Mutating a minibinder against a TIR domain-containing protein

The target is a TIR domain-containing protein from the Microgenomates group.

Target sequence: MASLIILHATDASDEAEGLQTQLSGEGITAMTFSEVLLEGPLNIAELVASSAGVIFILTNGLLNDMVCLTMAKQAMKAQKGLPVIFEDITTPAWSGRPFRLMPSDMYEVEWGFFVTQIRSYISFAELCRSIDDSMVTETAEEVLSEEGIESGPEVV

Starting minibinder: DIDFFEAVYEYAEKILKSKDPKEIKRLFRELKAVAKDEIRRDDVPGFSKRYAREIYNFAQRMLNL

The two are predicted to dock like this:
């Protein structure tokens, strides 16, 4: 299963945890960056490649942290980035328009767009992973045809 | 365009659930067509078009298998 990451600097840890909880209420599981860092050595390229999407909380802390900045830029280049703000800041051009997740008349609309884009990213990533697994299984079955019973269904 | 992201979600979910190879090919053809329409629109953001190109290329690759 492809994972969703909430990338943040230390100045937005509370916002990241709050967002994680809100997404869980939508049936969407995400890891905060604080949780990612506890799992072991950081490999930015591997994290972006294996993720379904990278939500990043645009704060001055993120923009001044080379690890966070590098990962956010790589996520946008891979078409996996979802920039969000909880307060107004000057946003960099490379992030495009962030989702505005602060109180306003437009909050429910912003939230709806955000969740929809997340669901698209998650489902597409799952589709890619499912098809890759199916292709690997077919290749292994052809090589190991003597057993024949390990083939998955003929789907995808 | 938000409608495009929703369409990608719906097609991906249908393809993931299908066990019929003919239905799967039809769904990929339709997804490819929806992505092509998004690429051609002049009223959507560039990031949406870049995502649509990835979807289009993926669907085309699957149809060539």
């Amino acid at each position: 299963m492809a994972s969703l990451i909430i990338l943040h600097a230390t100045d937005a840890s509370d916002e990241a945890e709050g967002l994680q909880t809100q997404l869980s209420g939508e049936g969407i599981t995400a890891m905060t960056f604080s949780e990612v860092l506890l799992e072991g050595p950081l490999n930015i390229a591997e994290l972006v490649a294996s993720s379904a999407g990278v939500i990043f909380i645009l704060t001055n802390g993120l923009l001044n942290d080379m690890v966070c900045l590098t990962m956010a830029k790589q996520a946008m280049k891979a078409q996996k980035g979802l920039p969000v703000i909880f307060e107004d800041i000057t946003t960099p051009a490379w992030s495009g328009r962030p989702f505005r997740l602060m109180p306003s008349d437009m909050y429910e609309v912003e939230w709806g767009f955000f969740v929809t884009q997340i669901r698209s990213y998650i489902s597409f990533a799952e589709l890619c992973r499912s098809i890759d697994d199916s292709m690997v299984t077919e290749t292994a079955e052809e090589v190991l045809s003597e057993e024949g019973i390990e083939s998955g269904p003929e789907v995808v | 365009d938000i409608d495009f992201f929703e369409a990608v979600y719906e097609y991906a979910e249908k393809i993931l659930k299908s066990k019929d190879p003919k239905e799967i090919k039809r769904l990929f053809r339709e997804l490819k067509a929806v992505a092509k329409d998004e690429i051609r629109r002049d009223d959507v953001p560039g990031f949406s078009k870049r995502y649509a190109r990835e979807i289009y290329n993926f669907a085309q690759r699957m149809l060539n298998l």

Every structure and every effect on binding described here comes from computation rather than experiment.

The first variant, p.Phe5Met + p.Leu16His + p.Glu54Lys, is predicted to weaken binding greatly. In the starting binder, Phe5 and Leu16 on helix 1 lie against target Gln117/Ser120 and Glu126/Leu127 respectively, while Glu54 on helix 3 meets target Gln79. Losing hydrophobic cover over target Leu127 may hurt, but the variant has no reliable modelled placement, and no single mutation can be blamed.

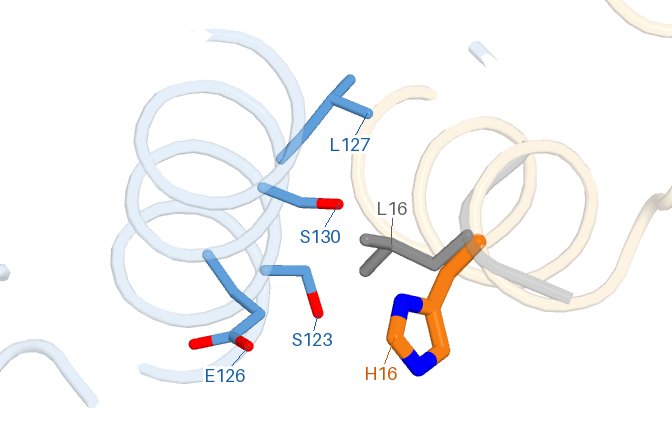
Binder p.Leu16His overlaid on the starting pose near target Glu126 and Leu127, with the old side chain gray, the new one orange and target residues blue. Dashes in these pictures mark polar contacts in a single prediction; the discussion ignores those that don't recur across predictions.

With p.Glu6Arg + p.Glu13Phe + p.Glu54Asp, the predicted complex is strongly destabilized. Phenylalanine cannot make the hydrogen bond that binder Glu13 forms with target Ser123, and Arg6 finds no lasting partner. The binder docks differently, with Asp54 grazing target Thr116 and Arg119 instead of resting against Gln79.

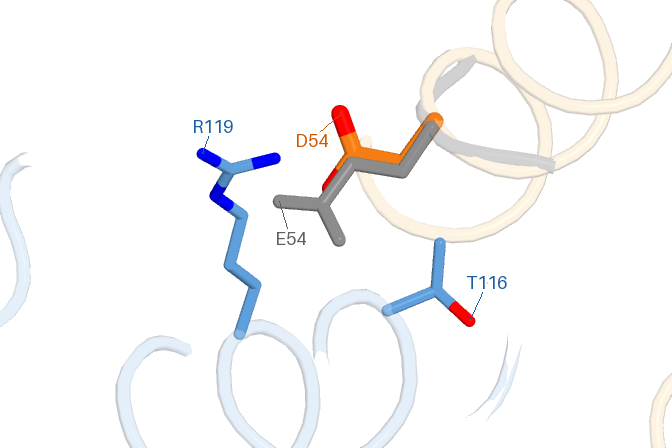
Binder p.Glu54Asp near target Thr116 and Arg119, with the old binder overlaid on the new pose.

On its own, p.Glu13Asp is predicted to weaken binding. Aspartate keeps the charge but is one methylene shorter, and the hydrogen bond to target Ser123 disappears, as does binder Tyr9's packing against that serine. Reach therefore seems to matter here.

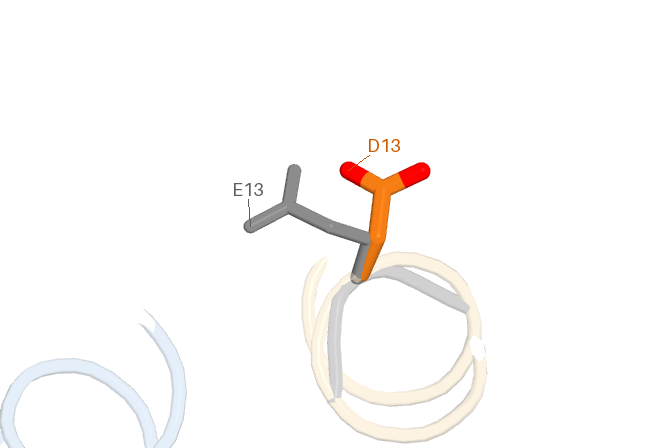
Binder p.Glu13Asp, with the old binder overlaid on the new pose.

The combination p.Ala12Leu + p.Leu16Phe + p.Phe58Tyr is predicted to destabilize the complex severely. All three original binder residues touch target Leu127, and each replacement is larger. Crowding around that leucine is a reasonable guess, though the variant cannot be placed with enough certainty to tell.

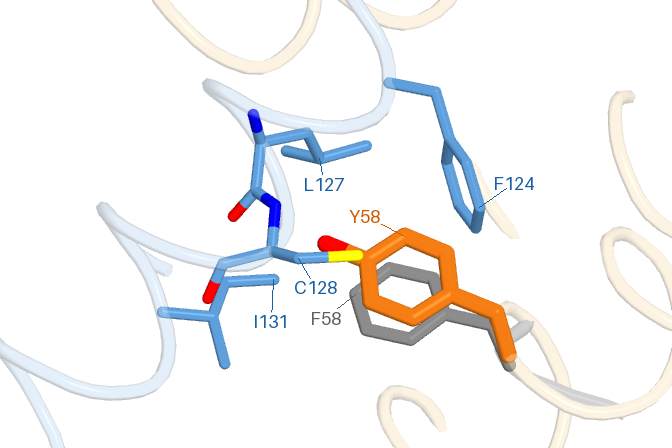
Binder p.Phe58Tyr overlaid on the starting pose beside target Phe124, Leu127, Cys128 and Ile131.

The single mutation p.Tyr9His is predicted to strengthen binding. On binder helix 1, tyrosine rests against target Arg119 and Ser123. Histidine keeps the arginine contact and hydrogen-bonds to the serine, probably because its smaller ring puts a nitrogen at a suitable distance. This variant replaces the starting design as the current lead.

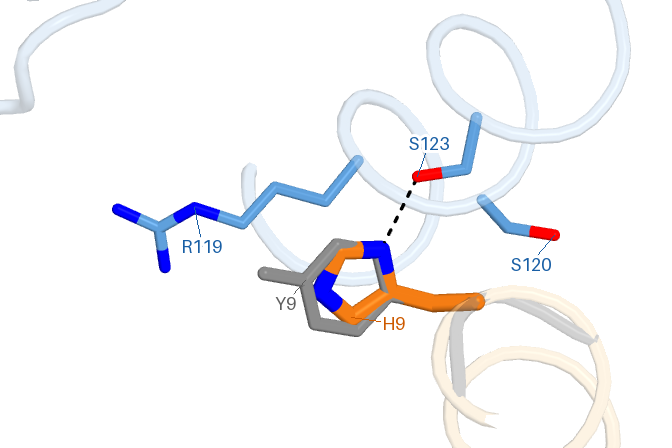
Binder p.Tyr9His near target Arg119, Ser120 and Ser123, with the old binder overlaid on the new pose.

Adding p.Arg50His + p.Arg61Tyr + p.Leu65Met is predicted to weaken binding. In the current lead, binder Arg61 hydrogen-bonds to target Thr139, and the terminal Leu65 sits against target Met135. Tyr61 loses that bond and Met65 only brushes the surface, although His50 still meets target Gln79. The binder also shifts and loses the backbone hydrogen bond between its Phe5 and target Ser120, so the cost may be spread across the interface.

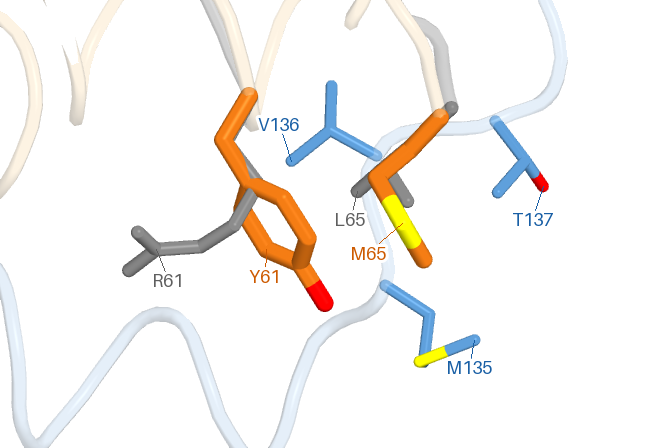
Binder p.Arg61Tyr + p.Leu65Met near target Met135, Val136 and Thr137, with the old binder overlaid on the new pose.

Predicted binding with p.Ala12Ser is essentially unchanged. Serine is small enough to fit against target Ser123 and Leu127 as alanine does. Binder Phe5, Val8 and Glu13 gain packing, perhaps offset by the loss of Phe5's backbone hydrogen bond, and the current lead stays as it is.

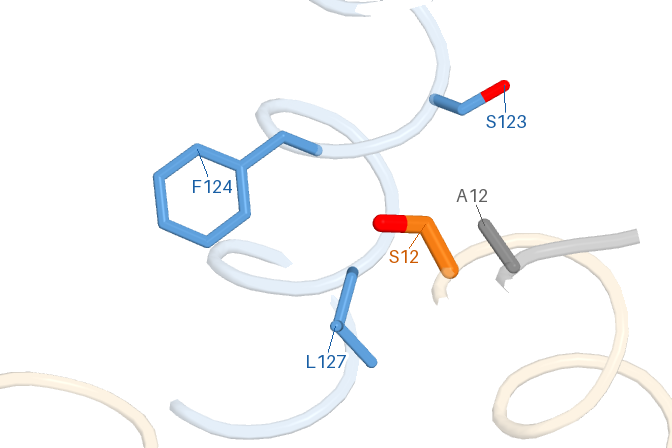
Binder p.Ala12Ser beside target Ser123, Phe124 and Leu127.

The variant p.Ala12Ser + p.Glu38Gln + p.Ile55Val is predicted to stabilize the complex. Binder Ser12 keeps alanine's partners, Gln38 on helix 2 makes no persistent target contact, and Val55 on helix 3 stays against target Phe124. The binder shifts, bringing its Val8 onto target Phe124 and its Glu13 into packing with target Ser123. Since Ser12 alone is neutral, the other mutations presumably contribute; the shorter valine may let the helices settle differently. All three are carried forward.

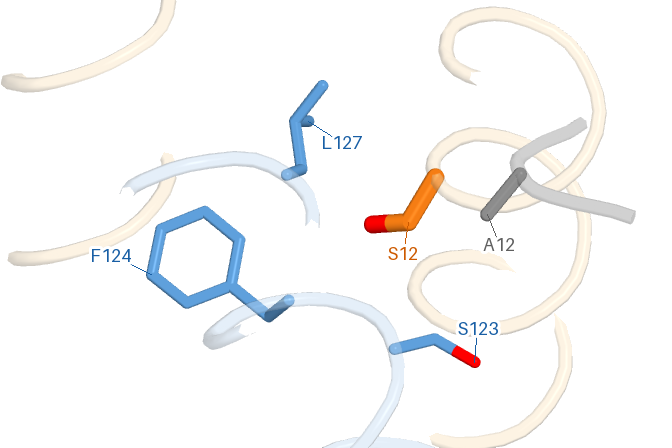
Binder p.Ala12Ser with target Ser123, Phe124 and Leu127 around it.

Introducing p.Phe47Gln + p.Phe58Val + p.Met62Gln along helix 3 is predicted to strengthen binding. Binder Gln47 gives up target Tyr121, keeps Met76 and adds a hydrogen bond to the target backbone at Gly81. Binder Val58 retains target Phe124 and Cys128 but not Leu127 or Ile131, while Gln62 still touches target Ile131. As the pose adjusts, binder Phe28 reaches that isoleucine too, and binder Tyr51 and Glu54 close onto target Phe124. Less bulk and a new polar anchor may together improve the fit, and this becomes the current lead.

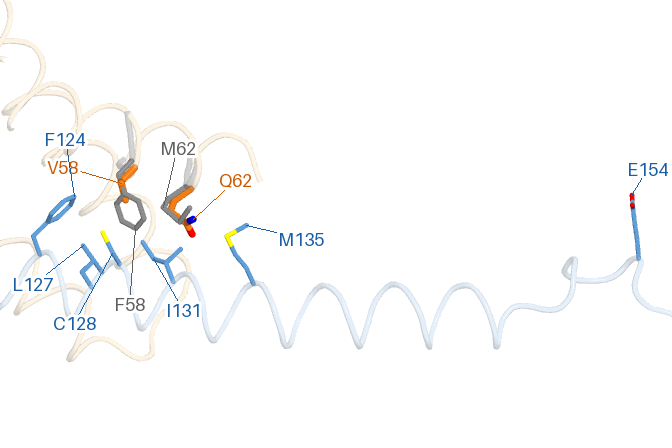
Binder p.Phe58Val + p.Met62Gln near target Phe124, Leu127, Cys128 and Ile131.

The helix 2 mutation p.Phe28Ala leaves predicted stability about the same. Alanine cannot reach target Leu127 and Ile131 as the ring does, and binder Gln47 leaves target Met76. Helix 3 may compensate, since its Val58 now meets target Leu127, and its Arg61 lies against target Ile131 and forms a salt bridge with Asp132. The current lead keeps Phe28.

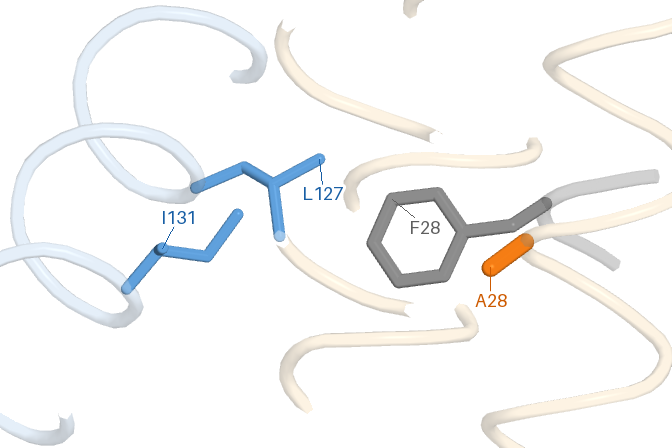
Binder p.Phe28Ala opposite target Leu127 and Ile131.

For p.Ile2Asn + p.Leu31Phe + p.Gln47Asn, no appreciable change in binding is predicted. Binder Asn2 stays against target Phe113 and Thr116 and hydrogen-bonds to the latter, while Phe31 reaches target Phe124. However, the shorter Asn47 loses target Met76 and Gly81, and binder Phe5 loses its backbone hydrogen bond. Gains and losses plausibly cancel, and none of these mutations is kept.

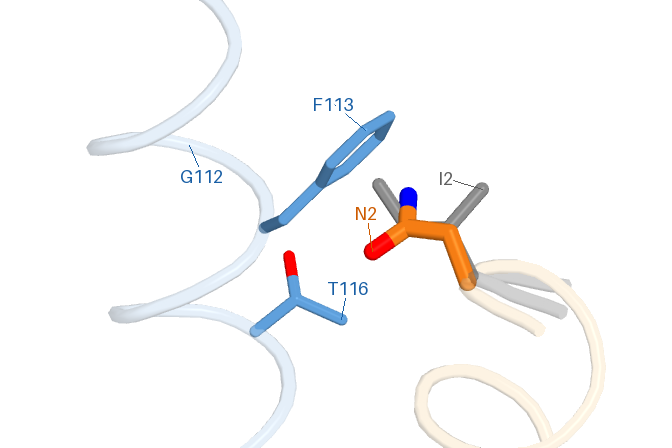
Binder p.Ile2Asn beside target Gly112, Phe113 and Thr116.

At the same position, p.Ile2Pro is predicted neither to strengthen nor to weaken binding. Proline keeps target Phe113 but loses Thr116, suggesting that this contact is dispensable. It is also generally tolerated in a helix's first turn, where its missing amide hydrogen matters little. Ile2 remains in the current lead.

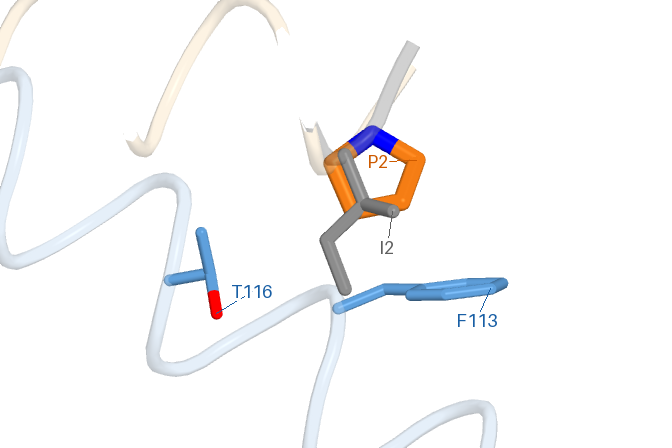
Binder p.Ile2Pro beside target Phe113 and Thr116.

Together, p.Ser12Trp + p.Leu16Gln + p.Arg50Gln are predicted to weaken binding drastically, and no dependable docking emerges. In the current lead, binder Ser12 is tucked against target Ser123 and Leu127, where an indole probably has no room. Gln16 also puts a polar group where leucine covers target Leu127, and Gln50 may alter the contact with target Gln79, so tryptophan need not be the only cause.

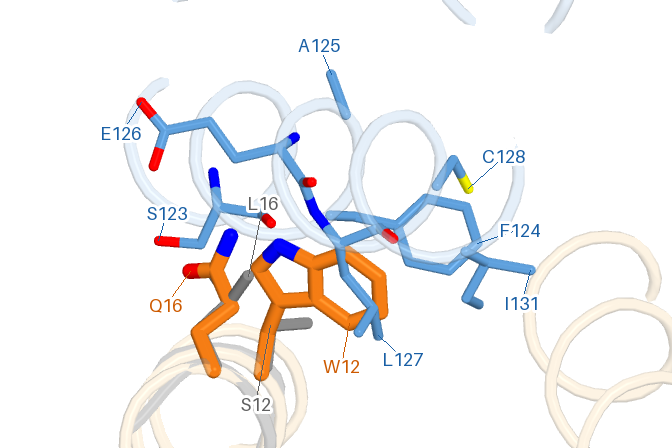
Binder p.Ser12Trp + p.Leu16Gln overlaid on the current lead's pose near target Ser123, Phe124, Glu126 and Leu127.

The variant p.Glu6Leu + p.Glu13Asp + p.Gln62His is predicted to destabilize the complex. Binder Leu6 only skims target Thr116, His62 loses target Ile131, and Asp13 again fails to hydrogen-bond to target Ser123. That last loss echoes the single aspartate mutation, although the looser packing may add to it.

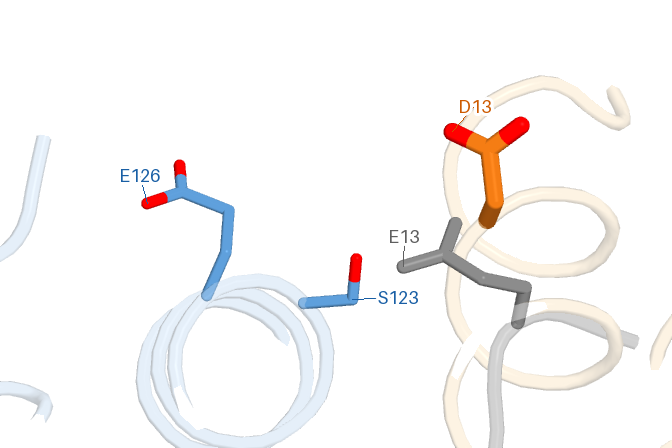
Binder p.Glu13Asp near target Ser123 and Glu126.

With p.His9Tyr + p.Ser48Thr + p.Glu54Gln, predicted binding holds roughly level, and the current lead stands. Tyr9 touches target Arg119 and Ser123 but lacks histidine's hydrogen bonds to the former's backbone and to the latter. Binder Thr48 stays off the interface, Gln54 adds target Gln79 to its Phe124 contact, and Glu13 is no longer close to the like-charged target Glu126. These changes may offset the lost bonds, or histidine's earlier advantage may depend on context.

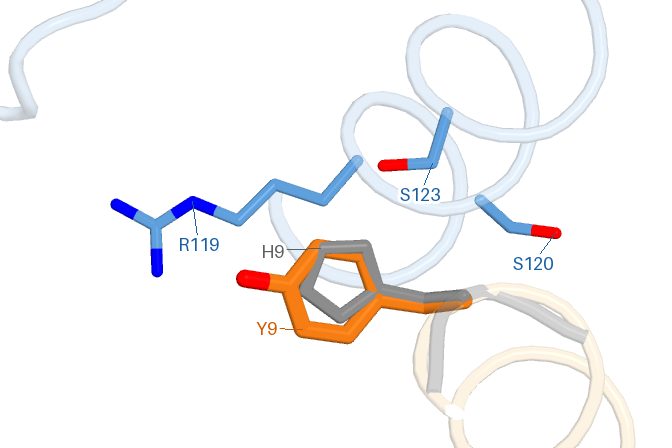
Binder p.His9Tyr beside target Arg119, Ser120 and Ser123.

The set p.Ile2Glu + p.Ser18Glu + p.Ser48Ile has little predicted effect on stability. Binder positions 18, in a loop, and 48 make no lasting target contact before or after. Like asparagine, Glu2 keeps target Phe113 and Thr116 and hydrogen-bonds to the threonine, while binder Phe5 loses its backbone bond, possibly an even trade.

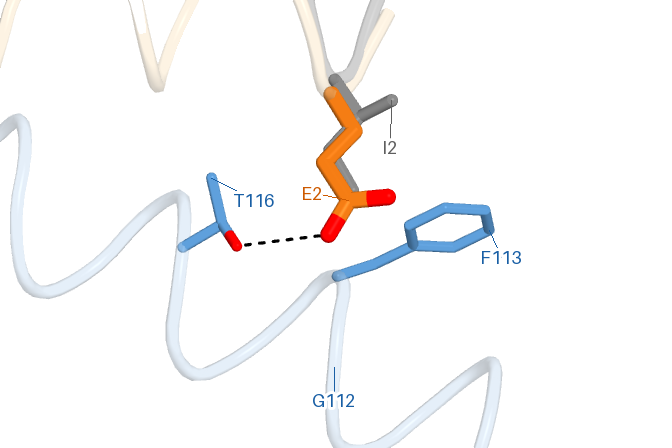
Binder p.Ile2Glu beside target Gly112, Phe113 and Thr116.

The best design overall carries p.Tyr9His + p.Ala12Ser + p.Glu38Gln + p.Phe47Gln + p.Ile55Val + p.Phe58Val + p.Met62Gln. It is predicted to bind far more strongly than the starting minibinder, through a confidently modelled interface.

Final sequence: DIDFFEAVHEYSEKILKSKDPKEIKRLFRELKAVAKDQIRRDDVPGQSKRYAREVYNVAQRQLNL

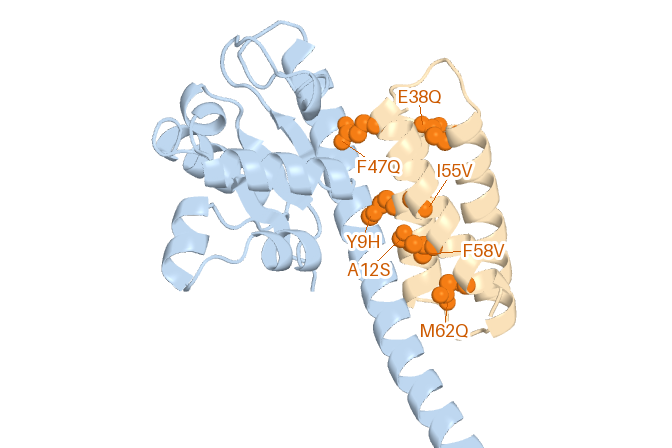
The whole final complex, with the target pale blue, the binder pale orange and side chains that differ from the start as orange spheres.

The predictions favor a binder whose helices 1 and 3 cover the target's helical surface from Phe113 to Ile131. Around target Ser123 they favor hydrogen-bonding partners of suitable length: glutamate at binder position 13 and, less decisively, histidine at 9. Around target Leu127, the better designs keep a small alanine or serine at binder position 12, alongside hydrophobic Ile15 and Leu16. They also retain binder Phe5 and Tyr51 at target Ser120, though neither is tested alone.

On helix 3, the favored combination has compact valines at 55 and 58 against target Phe124, glutamine at 62 against target Ile131, and a glutamine at 47 long enough to reach the target backbone at Gly81. The evidence for these comes from grouped mutations. Binder position 2 accepts varied side chains, and the ring at 28 appears dispensable. The predictions argue against shortening binder Glu13 and, on combined variants only, against adding bulk at 12, replacing Leu16, or stripping contacts from the far end of helix 3.